# Fitting a minibinder to a MobA-like NTP transferase domain

How can a small helical protein grip a surface made largely of loops, where positive and negative charges sit among nonpolar side chains and exposed backbone? This is the problem posed by a site on the MobA-like NTP transferase domain-containing protein from Nitrososphaerota. All structures and binding outcomes here are computed, not measured.

Target: MQTYSGIILAAGESRRIPTCKQLLKIHGKAMIEIVVEKAIKSRLDEVIVVLGHEFKTIQGYVKKYVGLAKPLKIVYNPDFKNGLSTSLKAGLKAVSSESGAVIFILADQPLIQVKTINQLMEVHSSMDCLIVVPTYRGRRGNPVLVDRKLFGEIFKLKGDIGARPLIKRYVDRVVYVATDDLGVIADIDTIEDYSALVAGKFGRR

Starting binder, 73 residues: MTEREKRESRERFEAYKALAKKISSKEAIGLLMIAAANFAYFLHKNAPNDPEIIALRAEIRELLDELDRRLEQ

The predicted pose of the binder on its target:
């Protein structure tokens, strides 16, 4: 039976929202809390939360999830200003040596469904693939699952890029999974996105 | 793969190419790109070393690059 680790990428600064985006309240709960709770409720065997910008403040909202039903680690990425790839690496360094694959989860996608996270693991365990990507109505989304065979490639990434170059490079080893989950493409990047979410509209781009 | 399966695979790719010429919406282009990508996965899984299938996957990759460019516009 394979072990799966979730890595929540929450270290980045927000340019378009003047406050700490991770702490924006959605129906009384901080956005980071919503995403962390969904990862905890999934079939992930452990959760790593990568913080950077406003580390101490955001840690205060996340530390209450340490020691619940599922192992959760908080990781500080001091290099967060050097791009998203540094957060992928910081998270990957904290992953259990038993982990067969990781799922990179974006902290600004609070609408993702737990069943989508679980479906990525189910596909990986049943198919011989290295990357699993969810889709919604023809659009490729997040979170993205990456097999341990590609961890070395993640450590080679540079700059403000995530796993997307690996998807292109390993096209014959990627499985795309159709979902009814618009949360896989719904980012909260602007005040307009946030306002739409709170008003009960989905965040589409 | 049998010779029938290889012929059917070529026919499926030709159908994707024909469909690519007829569609224009970003949703339709995205759905075709995903179908073609999963087809490339299937071909690699079932016949990774067959020269005809290797050539077909290269053609599929060209189609994927074209569809990706159209989505960016």

The binder meets the target mainly through helix 2, with helix 3 adding charged contacts. Each candidate is made from, and compared with, the best design so far, called the parent.

## L31Y/R57Y

Problem: Would L31Y/R57Y be likely to compromise the binder's hold?

Solution: Yes, the predicted hold weakens. On helix 2, Tyr31 keeps leucine's contact with target Gly138 and adds target Arg137. On helix 3, Tyr57 replaces arginine's salt bridge to target Asp172 with a hydrogen bond and packing. These contacts do not clearly explain the decline, and neither mutation can be blamed alone.

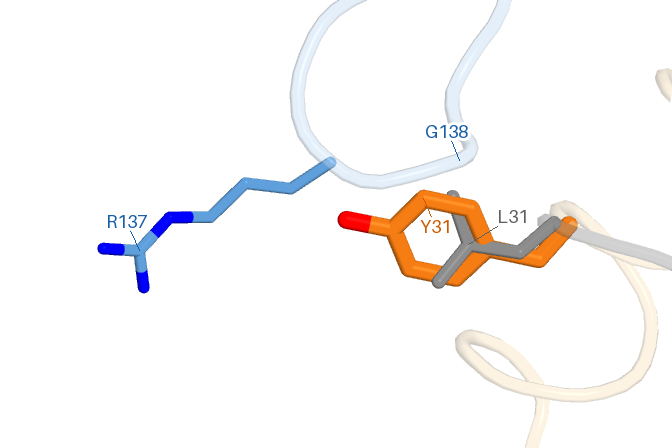
L31Y beside target Arg137 and Gly138, with the old side chain gray, the new one orange and target residues blue. Each close-up shows one of several predicted models, with close polar atoms joined by dashes; a bond that most other predictions lack is treated as absent in the text.

## E27R/H44E

Problem: Could E27R/H44E give the binder a tighter hold?

Solution: No, the modelled hold is far looser. Binder Glu27, on helix 2, forms a salt bridge with target Arg137, whereas Arg27 brings like charges together. Further along the helix, Glu44 keeps histidine's contact with target Asp172 but loses target Arg173. Repulsion at either position may contribute.

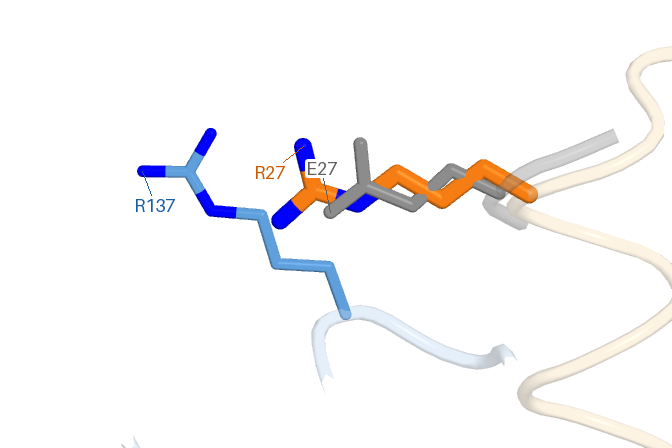
E27R beside target Arg137.

## G30N

Problem: Does G30N lose or gain affinity relative to the parent?

Solution: It loses a great deal of predicted affinity. Binder Gly30, on helix 2, only grazes target Gly138. With asparagine, the binder cannot be placed reliably, so the new contacts are unknown. Plausibly, the target loop passes too close to leave room for this side chain.

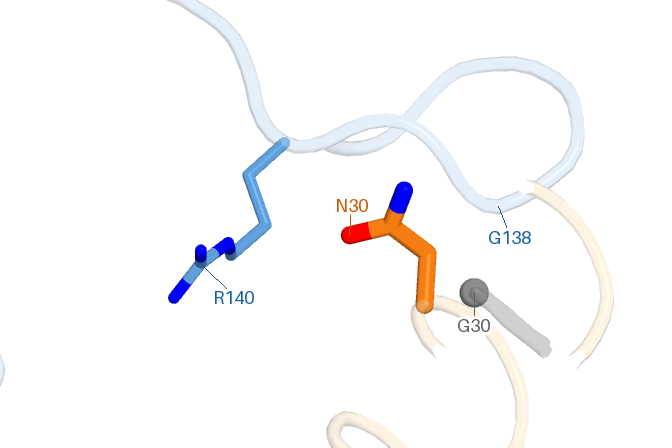
G30N near target Gly138 and Arg140.

## I34M/R57Y

Problem: Is I34M/R57Y likely to compromise the hold?

Solution: Yes, severely, according to the prediction. Binder Ile34 rests against target Thr135, Gly138 and Tyr176, while binder Arg57 pairs with target Asp172. The candidate has no dependable bound arrangement. Flexible methionine may fit less well than branched isoleucine, but the accompanying mutation leaves that uncertain.

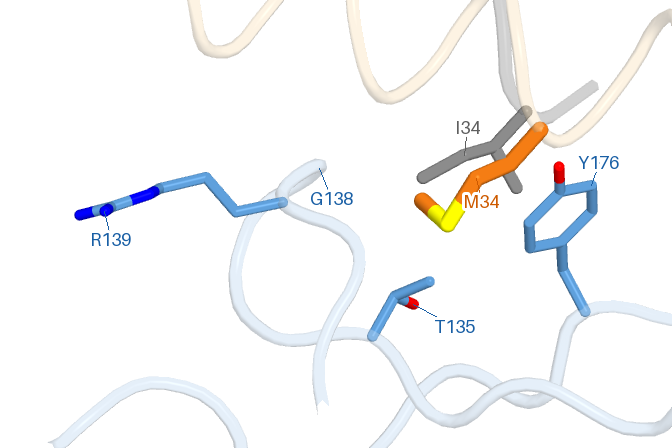
I34M among target Thr135, Gly138, Arg139 and Tyr176.

## Y41H

Problem: Could Y41H tighten the hold?

Solution: No, the predicted hold stays similar, and the parent keeps Tyr41. This helix 2 residue lies across target Met127 to Cys129, Asp172, Arg173 and Val175, and hydrogen bonds to the backbone of target Asp128. Histidine preserves that bond and most of the packing, adding a bond to the backbone of target Met127. Either polar ring appears to suit these loops.

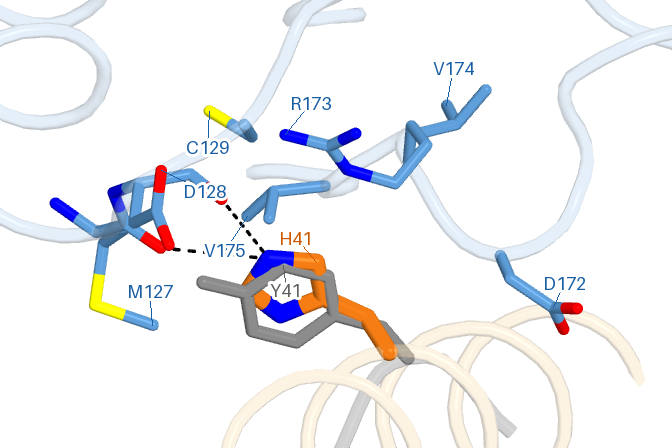
Y41H among target Met127 to Cys129 and Asp172 to Val175.

## L63F/R70M

Problem: Does L63F/R70M lose or gain affinity?

Solution: It gains predicted affinity and becomes the parent. Both positions lie on binder helix 3, and neither touches the target consistently before or after mutation, so contacts do not explain the gain. One or both may improve the binder's own packing.

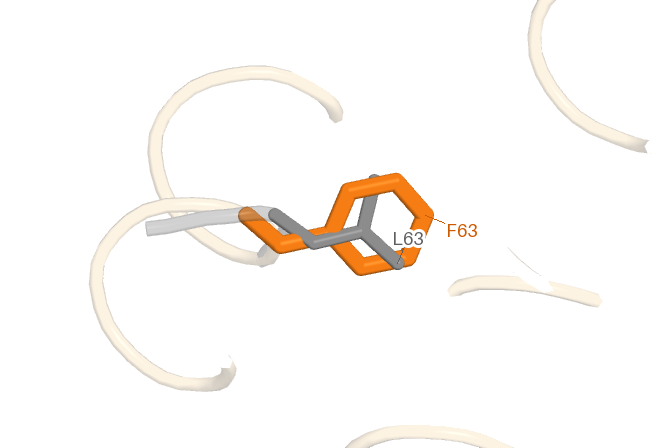
L63F, with no target residue close enough to be drawn.

## A40V

Problem: Would A40V be likely to compromise the hold?

Solution: Yes, the computed hold loosens. Binder Ala40, on helix 2, just brushes target Asp172. Valine sits against target Val171 and Asp172, but binder Tyr41 loses its contact with Asp172. Valine branches close to the backbone, which may be awkward in this helix despite the added contact.

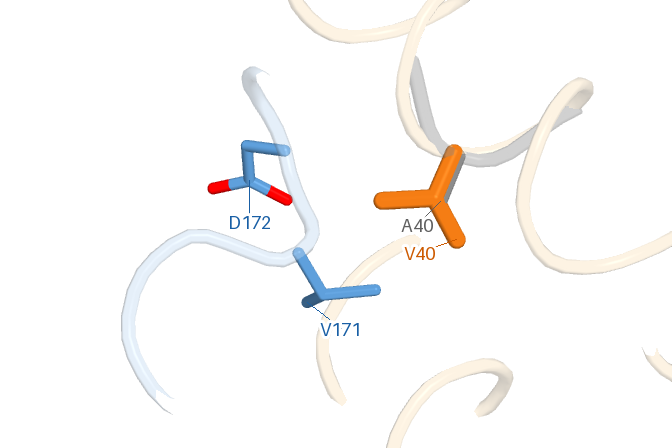
A40V beside target Val171 and Asp172.

## N38Y

Problem: Could N38Y give a tighter hold?

Solution: No, a much looser hold is predicted. Binder Asn38, on helix 2, lies against target Tyr176 and hydrogen bonds to its backbone. Tyr38 gives up both interactions and meets target Met127, while binder Tyr41 loses target Asp172 and Arg173. A compact amide seems to match the target strand in a way the bulky ring cannot.

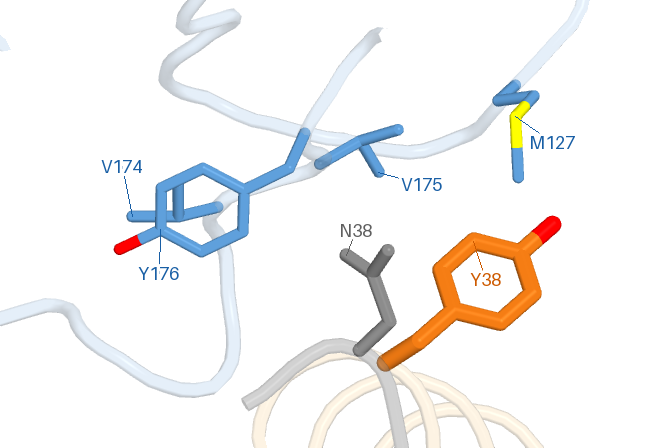
N38Y near target Met127, Val174, Val175 and Tyr176.

## E27D

Problem: Is affinity lost or gained with E27D?

Solution: Predicted affinity falls sharply. Binder Glu27 lies along target Arg137 and forms a salt bridge with it, whereas Asp27 only skims target Arg137 and Gly138. Aspartate has the same charge but is one carbon shorter, suggesting that this position needs reach as well as charge.

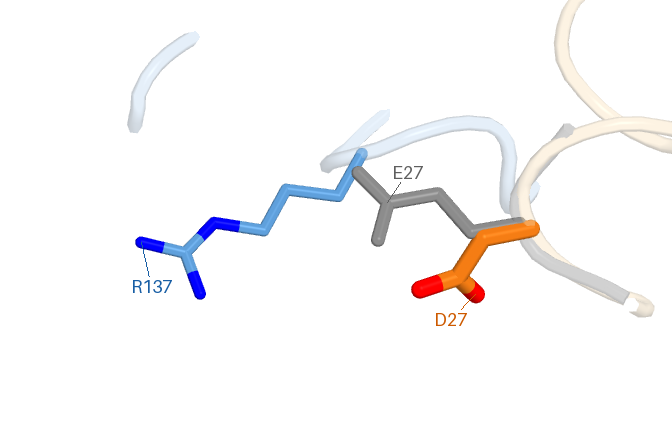
E27D beside target Arg137.

## R4E

Problem: Would R4E be likely to weaken the hold?

Solution: Probably not; the predicted hold is about the same, and the parent stands. Position 4, on binder helix 1, has no lasting target contact with either side chain, which may explain why reversing its charge matters so little.

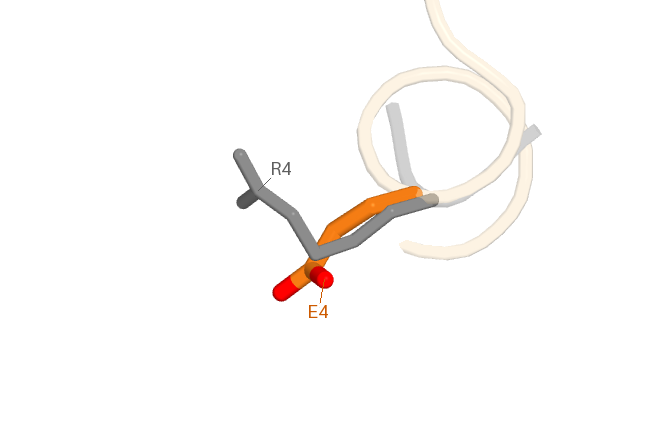
R4E, with no target residue near enough to be shown.

## N38M/Y41G

Problem: Could N38M/Y41G tighten the hold?

Solution: No, the modelled hold is far looser, and no trustworthy bound structure emerges. Methionine lacks the amide with which binder Asn38 can bond to the backbone of target Tyr176. Glycine removes the Tyr41 ring that spans two target loops, and may also destabilize the helix. Either mutation could be costly.

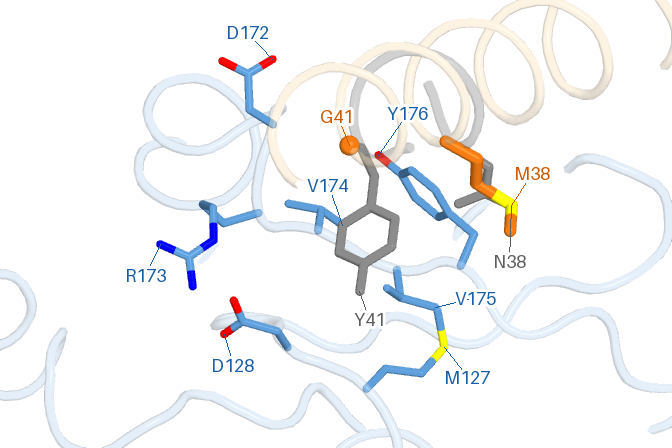
Y41G and N38M near target Met127, Asp128 and Asp172 to Tyr176.

## A40L/R57E

Problem: Does A40L/R57E lose or gain affinity relative to the parent?

Solution: It gains predicted affinity, and both mutations carry forward. Binder Leu40 settles against target Val171 and Asp172, where alanine made scant contact. Binder Glu57 gives up arginine's salt bridge and puts a like charge near Asp172. That aspartate gains a hydrogen bond from binder His44 and contact with binder Arg61, which leaves Val171.

Leucine's packing and these adjustments may outweigh the repulsion, though neither mutation is tested alone. Binder Tyr41 loses Asp172 here too, so that loss is unlikely to explain the A40V result by itself.

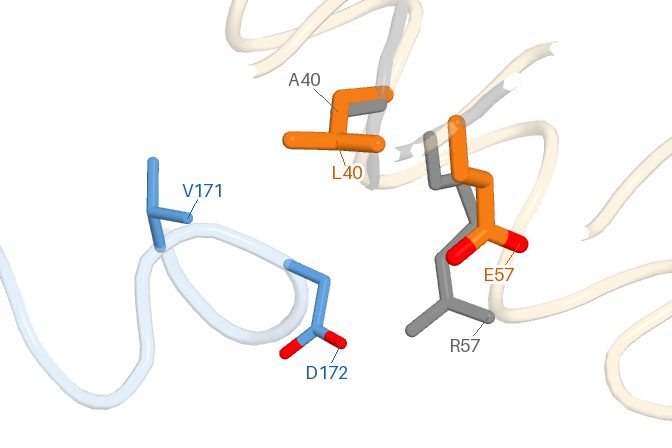
A40L and R57E beside target Val171 and Asp172.

## E27I/L40V

Problem: Is E27I/L40V likely to compromise the hold?

Solution: Yes, a weaker hold is expected. Binder Glu27 rests on target Arg137, whereas uncharged Ile27 scarcely reaches it. Binder Val40 touches target Val171 and Asp172 as leucine does, and binder Arg61 regains Val171. The decline fits earlier hints of a need for glutamate at 27 and a poor fit for valine at 40, without separating them.

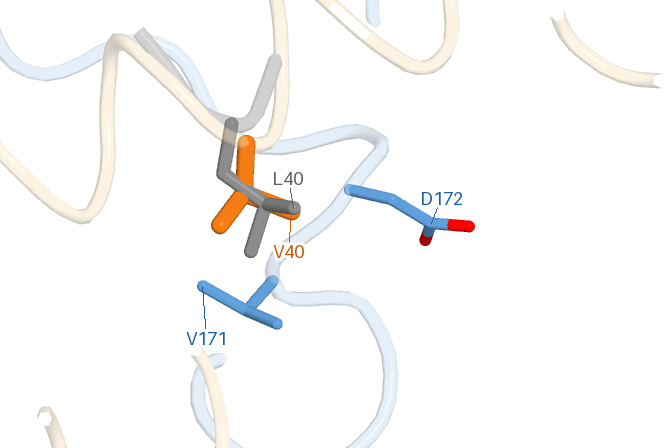
L40V beside target Val171 and Asp172.

## E27Y/D68V

Problem: Could E27Y/D68V give a tighter hold?

Solution: No, the predicted hold is much looser, and the binder's placement becomes uncertain. In the parent, Glu27 meets target Arg137, and Asp68 on helix 3 forms a salt bridge with target Arg140. Removing both acids probably leaves these arginines without their countercharges.

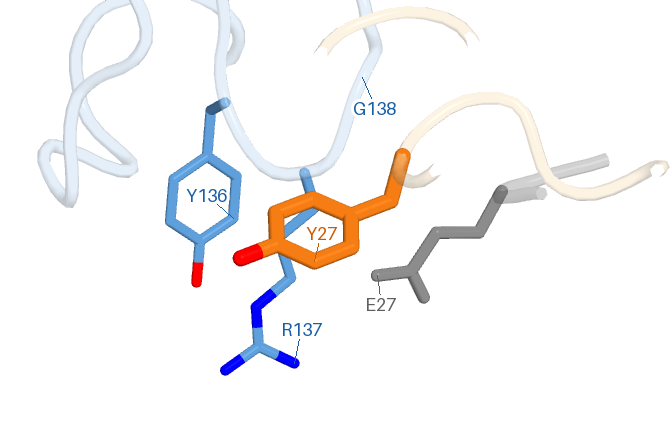
E27Y near target Tyr136, Arg137 and Gly138.

## L31E/H44R

Problem: Is affinity lost or gained with L31E/H44R?

Solution: A large loss is predicted. Binder Leu31 covers target Arg137 and Gly138; Glu31 loses the former and hydrogen bonds to the latter's backbone. Binder His44 hydrogen bonds to target Asp172, while Arg44 bonds to the backbones of target Asp128 and Asp172 but approaches positively charged target Arg173. Repulsion and the cost of burying charges may outweigh the new bonds.

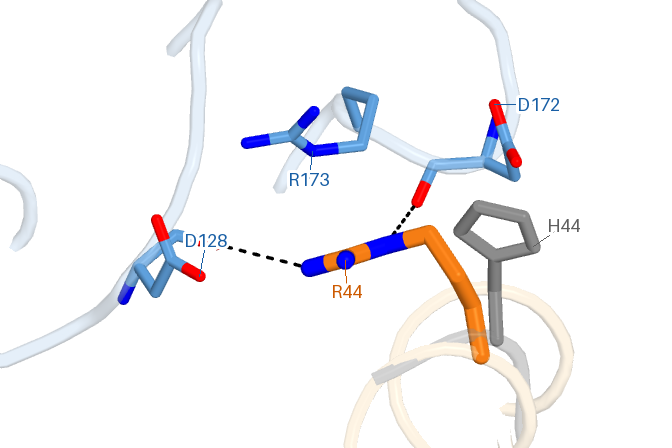
H44R near target Asp128, Asp172 and Arg173.

## M33W

Problem: Would M33W be likely to compromise the hold?

Solution: No, the predicted hold tightens, and the mutation is kept. Binder Met33, on helix 2, touches target Arg140. Trp33 retains that contact and also reaches target Tyr176, which binder Ile34 no longer touches. The broad indole ring probably suits both the flat charged group of arginine and the aromatic ring of tyrosine.

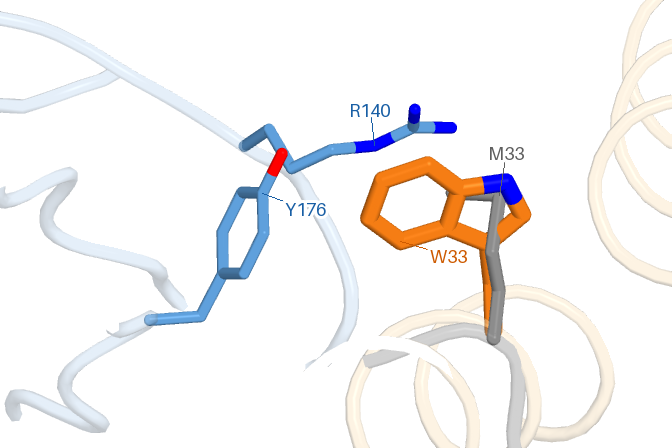
M33W beside target Arg140 and Tyr176.

## The final design

The best design carries M33W/A40L/R57E/L63F/R70M. It has a confidently modelled interface and is predicted to bind far better than the starting binder.

Final binder: MTEREKRESRERFEAYKALAKKISSKEAIGLLWIAAANFLYFLHKNAPNDPEIIALEAEIREFLDELDRMLEQ

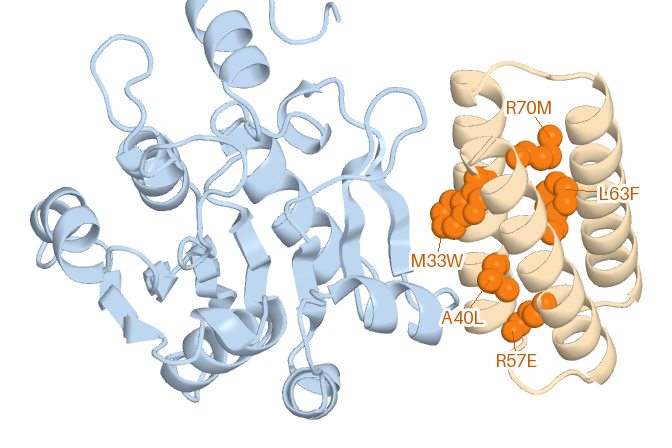
The final complex, with the target pale blue, the binder pale orange and side chains that differ from the start as orange spheres.

## What this target wants from a binder

The predictions favor an interface carried by binder helix 2. At one end, Glu27 reaches target Arg137, Gly30 appears to leave room for the loop, and nonpolar Leu31 and Ile34 cover target Gly138. In the middle, aromatic Trp33 spans target Arg140 and Tyr176, while the small amide of Asn38 bonds to the target backbone. Binder position 41 accepts a hydrogen-bonding ring, tyrosine or histidine, and binder His44 bonds to target Asp172.

On binder helix 3, Arg61, Asp65 and Asp68 form modelled salt bridges with target Asp172, Lys168 and Arg140, respectively. Binder Leu40 with Glu57, and Phe63 with Met70, are favored as pairs, with their individual contributions unresolved.

The predictions argue against shortening or removing the acid at binder position 27, and against asparagine at 30, tyrosine at 38 or valine at 40. Paired mutations also suggest caution about removing the ring at 41 or placing charges at 31 and 44.